Engineer: The target is a bacterial VapC family toxin from a type II toxin-antitoxin system: MITAVADSHVLNWYLSGDKPLSDSARQHLETTLTNRDQIAVSTISIVELIYLTEKGRIGSKILTSLTTDLSEANGLFKEIPLDIQVARAFTRIVHADIPEMFDRVIAATALMLNVPLITADHKIRAANIPTIW

The starting design is a nanobody, numbered sequentially along its chain: QVQLVESGGGLVQAGGSLRLSCAASGATDNLGYMTWFRQAPGKEREFVAAVFLKTGLITYLPSVKGRFTISRDNAKNTVYLQMSSLKPEDTAVYYCGGLVPDPDDPGGFDYYWGQGTQVTVSS

Structure prediction before any mutation:
């Protein structure tokens, strides 16, 4: 069962063990893992991590850890494609609430799946979407 | 198709408590989640709390954790927001929201809002 969507910052922080991840976000991810449930990851977030890896902005081990997890039958993360259903949900989000296109795709994925979004982004937390932080 | 009616707002002094209620009626069988949002004059609307009805998952705005509690009465289709240790910055119109997914169309859903209830916290 999918319990939440994670944005690309949350993915990076979780996979690296980095400190900015909030206690509530870490606990939700770890409870999901313990219950053998899954965290949704948009294809757009995977593309963003690839881009950041190519630019040297994050270590290559982050992307390798993610792609290994995605290929495992019991992995924590599940890819959710950017498709017409996500695009339909995207039209329901007011641009002024979430002006960044990639963030709006990630939020649309959470609306479509009827789950909260794990995000530190205060502008996403100001939108009409339940969030975890 | 779904109607949401808030109640329980009012004027309260700082440090006080209020309990907001949101009663859902109409075609409520497929409600996915119910939320509280708030909007102060001149400010952006702000997520406060949600309860996901299938899983029982509850999430809060970080600044209200430990002070606010969301709960539900499934028999009455009612969601509550118990607010304690109220501060002047909690002054806002509080809105109840609800999402009804379309079970046959993953990208389809309806979102409903109540009329809002005023909460005013005086110092």
């Amino acid at each position: 069962m999918i319990t939440a969507v994670a944005d690309s910052h949350v993915l990076n922080w979780y996979l690296s063990g980095d400190k900015p991840l909030s206690d509530s976000a870490r606990q939700h991810l770890e409870t999901t893992l313990t219950n053998r449930d899954q965290i949704a990851v948009s294809t757009i977030s995977i593309v963003e991590l690839i881009y950041l890896t190519e630019k040297g902005r994050i270590g290559s081990k982050i992307l390798t850890s993610l792609t290994t997890d995605l290929s495992e039958a019991n992995g924590l993360f599940k890819e959710i494609p950017l498709d017409i259903q996500v695009a339909r949900a995207f039209t329901r989000i007011v641009h002024a609430d979430i002006p960044e296109m990639f963030d709006r795709v990630i939020a649309a994925t959470a609306l479509m799946l009827n789950v909260p979004l794990i995000t530190a982004d205060h502008k996403i937390r100001a939108a009409n979407i339940p969030t975890i932080w | 198709q779904v109607q949401l009616v808030e109640s329980g707002g009012g004027l309260v002094q700082a440090g006080g408590s209020l309990r907001l209620s949101c009663a859902a009626s109409g075609a409520t069988d497929n409600l996915g989640y119910m939320t509280w949002f708030r909007q102060a004059p001149g400010k952006e609307r702000e997520f406060v709390a949600a309860v996901f009805l299938k899983t029982g998952l509850i999430t809060y705005l970080p600044s209200v954790k430990g002070r606010f509690t969301i709960s539900r009465d499934n028999a009455k289709n009612t969601v509550y927001l118990q607010m304690s240790s109220l501060k002047p910055e909690d002054t806002a119109v509080y809105y109840c929201g609800g999402l009804v997914p379309d079970p046959d169309d993953p990208g389809g859903f309806d979102y409903y809002w109540g009329q809002g209830t005023q909460v005013t916290v005086s110092s």

How does it sit?

Analyst: Every structure and outcome here is computed, not measured. The nanobody's Y33, F47, A50 and F52 gather around the target's P130, in a loop near the C-terminus. Framework residues F37 and W113 meet the target's N128. CDR3 reaches a helical patch, where D105 forms a salt bridge with the toxin's R88 and F109 rests against its A89, R92 and L111.

Engineer: What does P101E/G107D do in CDR3?

Analyst: P101 grazes the target's N114, and G107 lies lightly against its Q85, R88, A89 and M112. Predicted binding is much weaker, with no reliable placement of the nanobody. Either carboxylate may be costly to bury, since a charge must shed water to enter an interface.

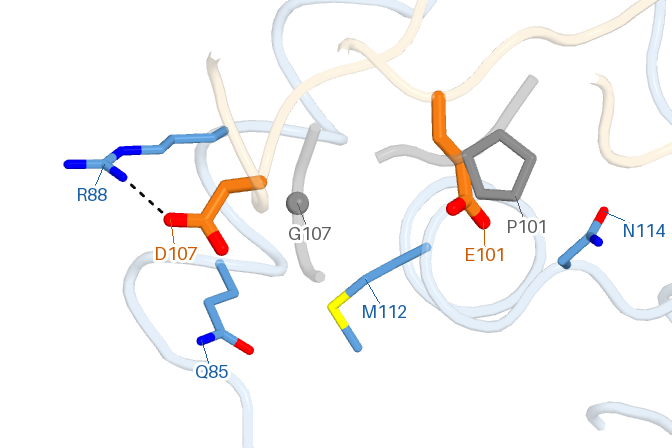
G107D and P101E near the target's Q85, R88, M112 and N114, with old side chains gray, new ones orange and target residues blue. Each close-up shows one of several predicted models, with close polar atoms joined by dashes; the text follows the consensus of the predictions, so the two can differ.

Engineer: And L57E/L99A?

Analyst: L57 in CDR2 leans on the target's H28 and P116, while L99 in CDR3 brushes its L111 and N114. The variant ranks far lower and has no convincing pose. Losing hydrophobic surface at either site could be responsible.

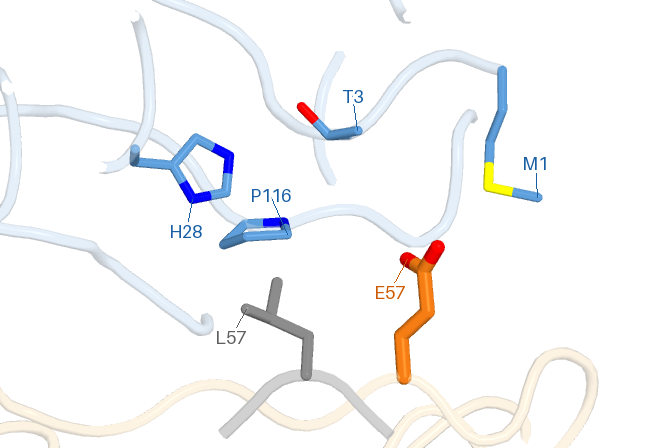
L57E with the target's M1, T3, H28 and P116.

Engineer: How about G107R/D110A, both in CDR3?

Analyst: G107 skims the target's helix around R88, and D110 only just reaches its R92. This is a much poorer predicted binder, with an uncertain placement. Adding a positive charge and removing a negative one plausibly suits that arginine-bearing helix badly.

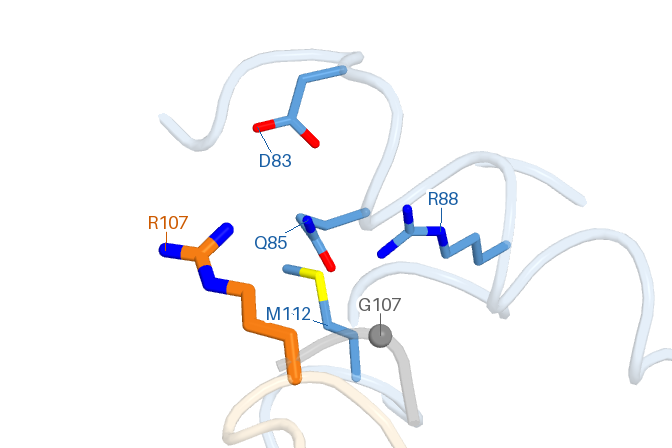
G107R with the target's D83, Q85, R88 and M112.

Engineer: What happens with Y33M/A50L?

Analyst: Y33 in CDR1 and A50 in CDR2 both touch the target's P130. Predicted binding is far weaker, and no clear arrangement emerges. Aromatic rings stack well on proline, so methionine may be a poor substitute, or leucine may crowd the site.

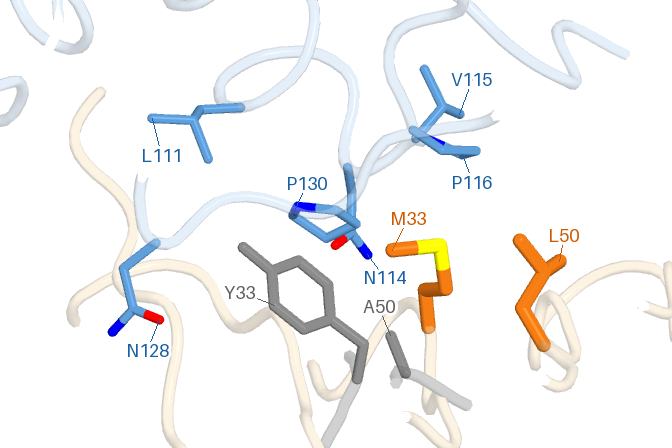
Y33M and A50L with the target's L111, N114, V115, P116, N128 and P130.

Engineer: What about G32E/D105G?

Analyst: G32 in CDR1 has a glancing contact with the target's N114, and D105 makes the salt bridge to its R88. The pair ranks much lower, without a dependable pose. Glycine cannot keep that bridge, though a side chain at position 32 could also be the problem.

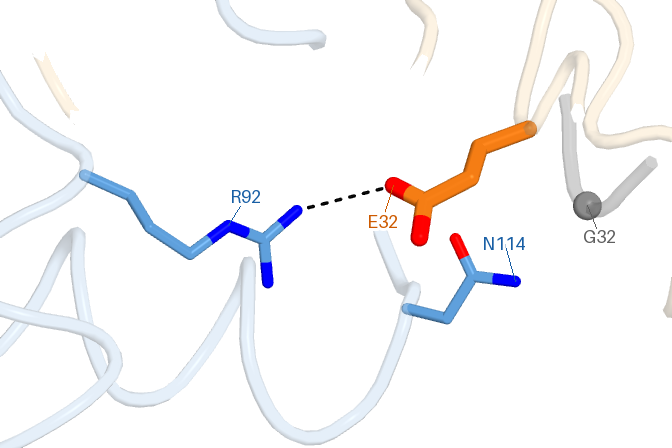
G32E with the target's R92 and N114.

Engineer: How does F52N/Y111K fare?

Analyst: F52 in CDR2 covers the target's N114, V115, P116 and P130. The nanobody's Y111, in CDR3, lightly touches the target's R92 and N128. It is a far poorer predicted binder and finds no settled position. Asparagine probably cannot replace the broad nonpolar ring, and lysine may repel R92.

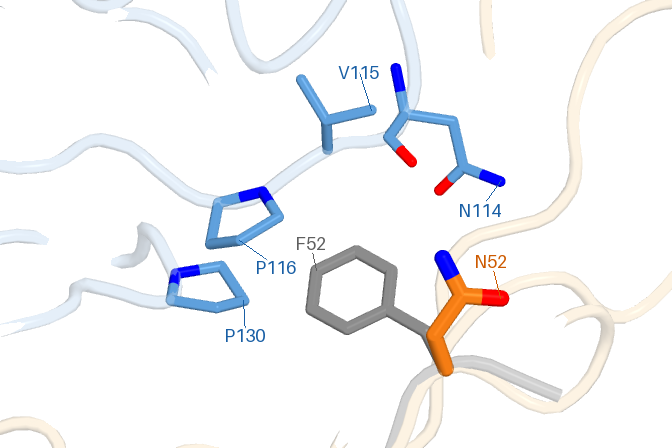
F52N, laid onto the earlier design's pose, with the target's N114, V115, P116 and P130.

Engineer: What does T59R do by itself?

Analyst: T59 in CDR2 sits against the target's T131 and hydrogen-bonds to its backbone. With arginine, predicted binding is much weaker and the pose is unreliable. A long, charged side chain probably cannot reproduce threonine's short-range bond.

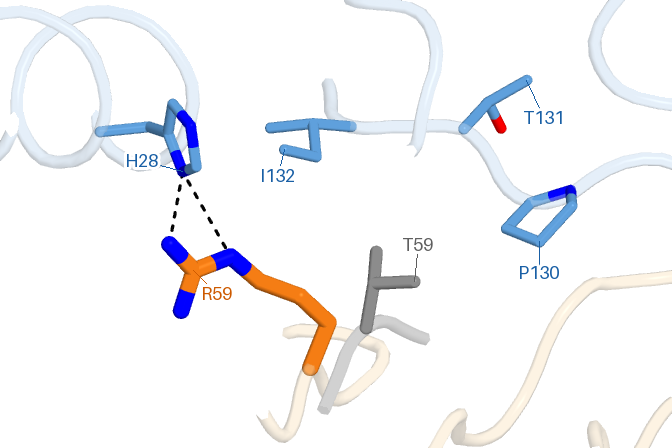
T59R with the target's H28, P130, T131 and I132.

Engineer: And G32H?

Analyst: The glycine has only that faint contact with the target's N114. The variant ranks far lower, with no trustworthy complex. The contacts don't explain this, but CDR1 may need glycine's small size or backbone freedom, which would also fit G32E.

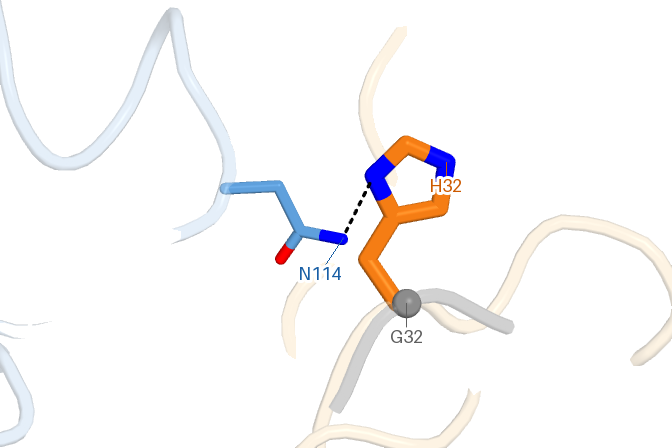
G32H with the target's N114.

Engineer: What about A50I/L57V in CDR2?

Analyst: A50 meets the target's P130, and L57 meets its H28 and P116. Predicted binding is again much weaker, with no firm placement. Both sites stay hydrophobic, so shape is the likely issue: isoleucine may be too bulky, or valine too short.

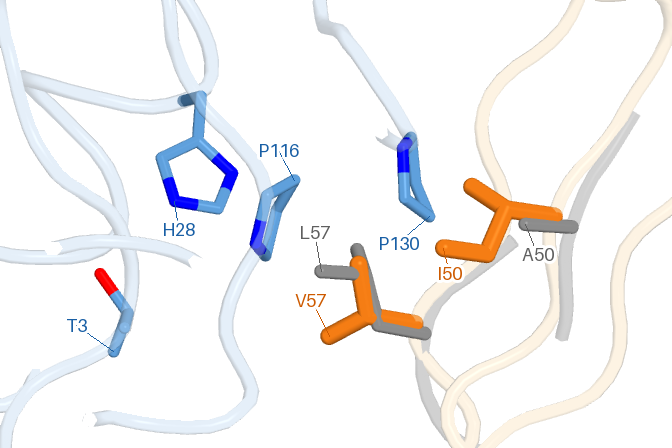
L57V and A50I, laid onto the earlier design's pose, with the target's T3, H28, P116 and P130.

Engineer: How does F52V do?

Analyst: It replaces the ring lying between the target's P116 and P130. The result is a much poorer predicted binder whose position is unresolved. Valine is nonpolar too, so the ring's size and flat face probably matter, consistent with the F52N variant.

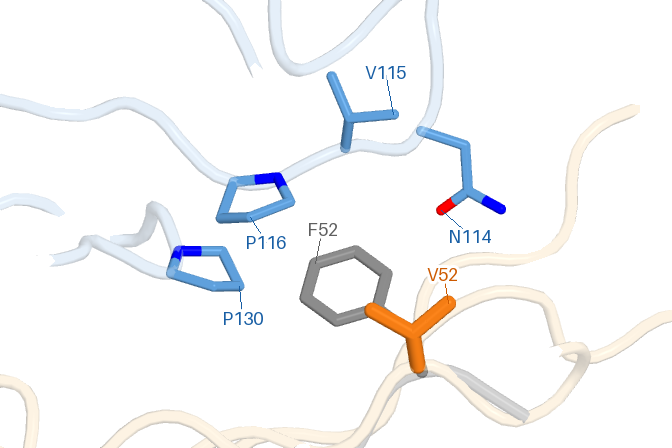
F52V, laid onto the earlier design's pose, with the target's N114, V115, P116 and P130.

Engineer: And Y33R?

Analyst: Y33 rests on the target's P130. Arginine there ranks far lower and yields no credible pose. A flexible, charged side chain seems ill-suited to this largely nonpolar spot.

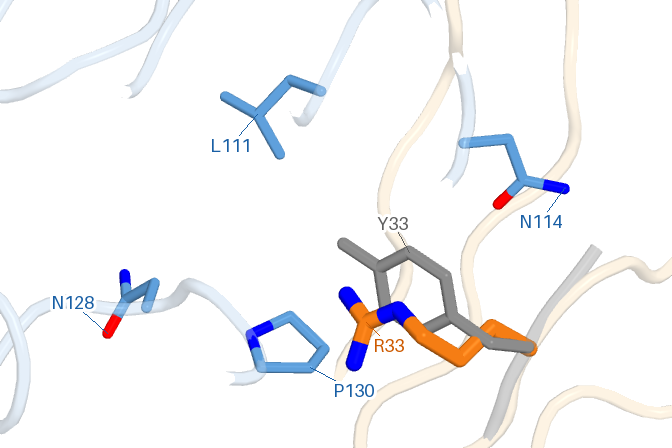
Y33R, laid onto the earlier design's pose, with the target's L111, N114, N128 and P130.

Engineer: What about Y33F?

Analyst: This takes the hydroxyl off the same ring against the target's P130. Predicted binding is stronger, and the variant becomes the current lead. F33 keeps P130 and adds the target's L111. The nanobody's L99 also settles against L111, and G107 gains a backbone-to-backbone hydrogen bond with the target's A89. Removing a polar group probably lets these nonpolar surfaces fit more closely.

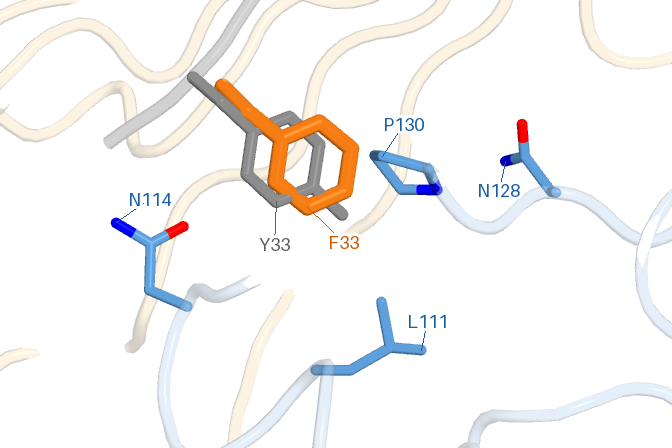
Y33F with the target's L111, N114, N128 and P130.

Engineer: What does P101Y/Y111Q do on top of that?

Analyst: In the current lead, P101 has no consistent target contact, and Y111 lies against the target's N128. The variant ranks higher and takes over as the current lead. Y101 nestles against the target's L111, M112 and N114, hydrogen-bonding to N114 and to the backbone of L111. Q111 only brushes the target's R92 and N128.

Elsewhere, the nanobody's T59 trades side contact with the target's T131 for P116 and I132, its L57 leaves H28, and its R45 loses a salt bridge to D97. Tyrosine's mix of ring and hydroxyl is a plausible source of the gain, but neither mutation is tested alone.

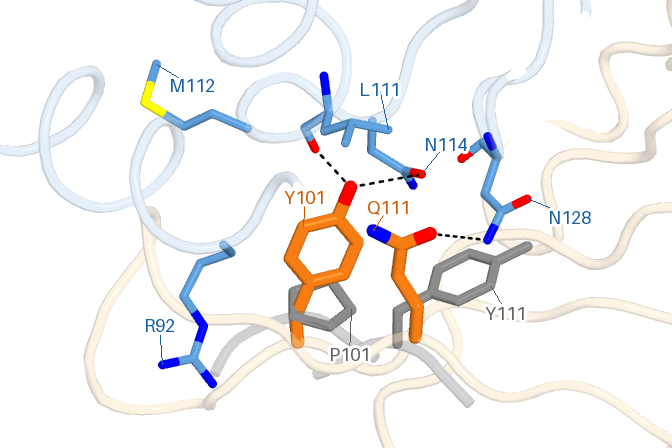
P101Y and Y111Q with the target's R92, L111, M112, N114 and N128.

Engineer: How about F33R/F109Y?

Analyst: F33 touches the target's L111 and P130, and F109 in CDR3 touches its A89, R92 and L111. Predicted binding is far weaker than for the current lead, with no well-defined pose. Arginine at 33 already fared badly alone, so this says little about the tyrosine.

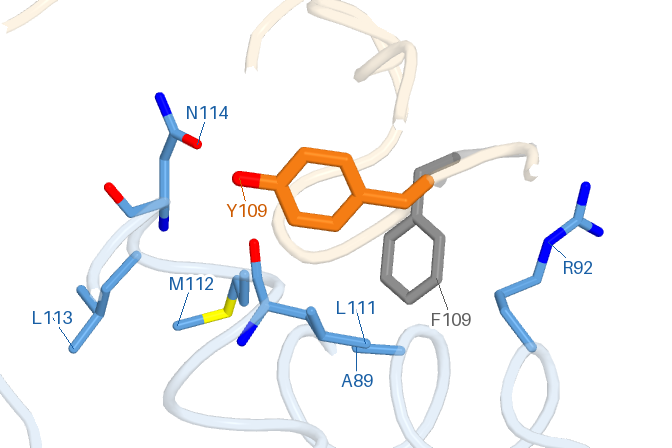
F109Y, laid onto the earlier design's pose, with the target's A89, R92, L111, M112, L113 and N114.

Engineer: And F33W/G107N?

Analyst: F33 spans the target's L111 and P130, while G107 makes its backbone bond to A89. This is a much poorer predicted binder, and its placement is doubtful. Tryptophan may be too large for its site, or asparagine may fit badly against the helix.

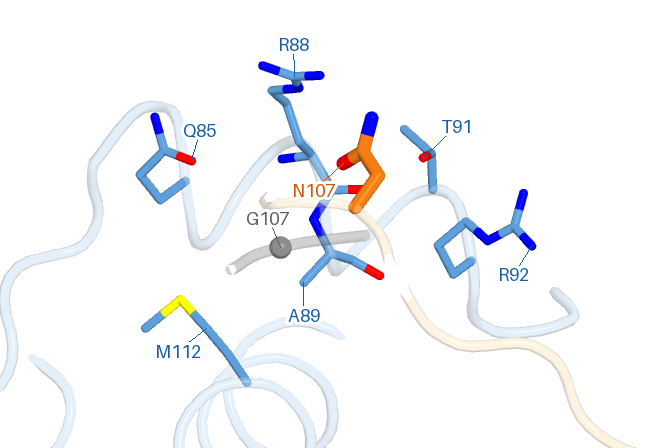
G107N with the target's Q85, R88, A89, T91, R92 and M112.

Engineer: What happens with G107A/G108D?

Analyst: G107 has that bond to the target's A89, and its CDR3 neighbor G108 has no lasting contact. The variant is a better predicted binder and becomes the current lead. A107 tucks against the target's Q85, R88, A89 and M112, and D108 forms a salt bridge with its R92. The nanobody's L57 regains H28, while its P106 leaves Q85. A methyl may fill a space too tight for aspartate, arginine or asparagine, and the new charge complements the helix. Either mutation, or both, could account for the gain.

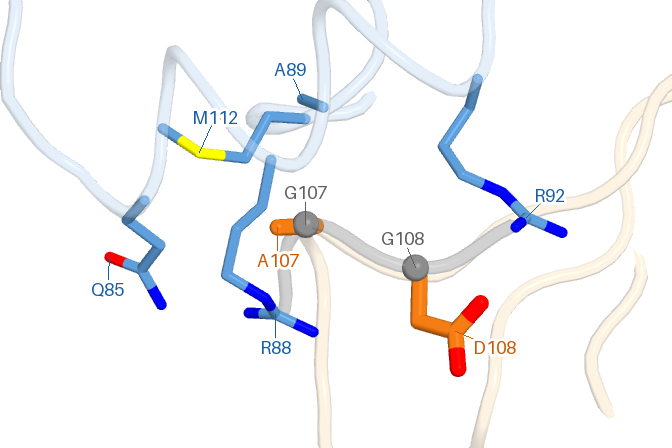
G107A and G108D with the target's Q85, R88, A89, R92 and M112.

Engineer: What about T35L?

Analyst: In the current lead, T35 in CDR1 hydrogen-bonds to the target's N128 and touches its P130. The variant ranks lower, so T35 stays. Leucine keeps the P130 contact but cannot make that bond. The nanobody's F47 gains a backbone bond to the target's R125, and Y101 gains contact with M112 and a bond to the backbone of N114. These apparently do not make up for the lost hydroxyl.

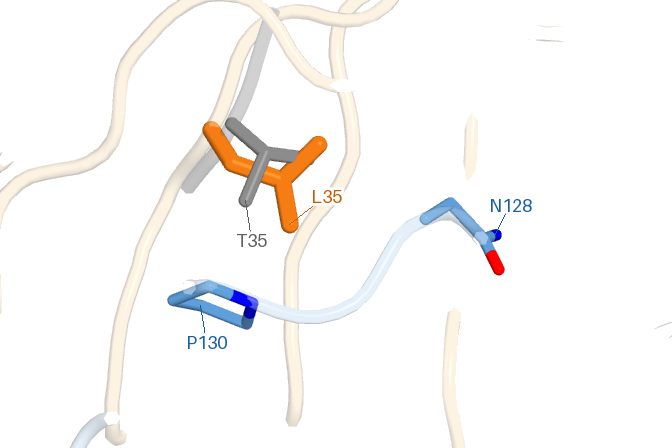
T35L with the target's N128 and P130.

Engineer: Which design is best overall?

Analyst: The one carrying Y33F/P101Y/G107A/G108D/Y111Q, which ranks far higher than the start and has a confidently predicted interface: QVQLVESGGGLVQAGGSLRLSCAASGATDNLGFMTWFRQAPGKEREFVAAVFLKTGLITYLPSVKGRFTISRDNAKNTVYLQMSSLKPEDTAVYYCGGLVYDPDDPADFDQYWGQGTQVTVSS

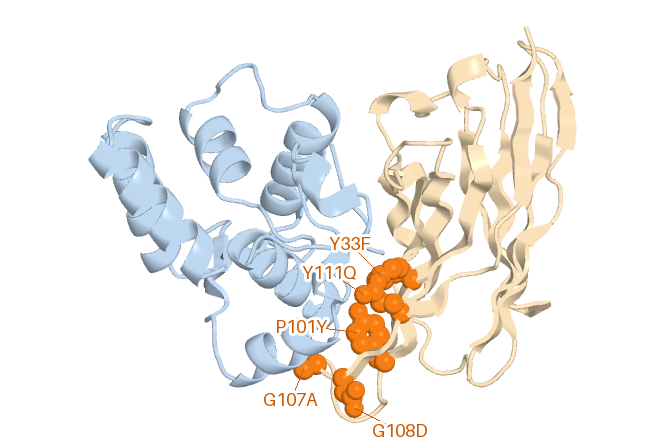
The whole final complex, with the target pale blue, the binder pale orange and side chains that differ from the start as orange spheres.

Engineer: So what does this target want from a binder?

Analyst: The predictions favor a closely fitted nonpolar surface around the target's P130, P116 and L111. On the nanobody, that means phenylalanine at 33 and 52, supported by F47, A50, L57 and F109. They also favor short threonines at 35 and 59, bonding to the target's N128 and the backbone of T131, and glycine at 32.

In CDR3, the favored design has tyrosine at 101 reaching the target's L111 and N114, and a small alanine at 107 against the helix. Acidic side chains face the target's arginines, D105 pairing with R88, and D108 and D110 with R92.

The predictions argue against arginine at 33 or 59, histidine at 32, shrinking F52 to valine, and replacing T35 with leucine. Bulk at 50 and larger polar or charged residues at 107 also look unfavorable, though that evidence comes only from paired mutations.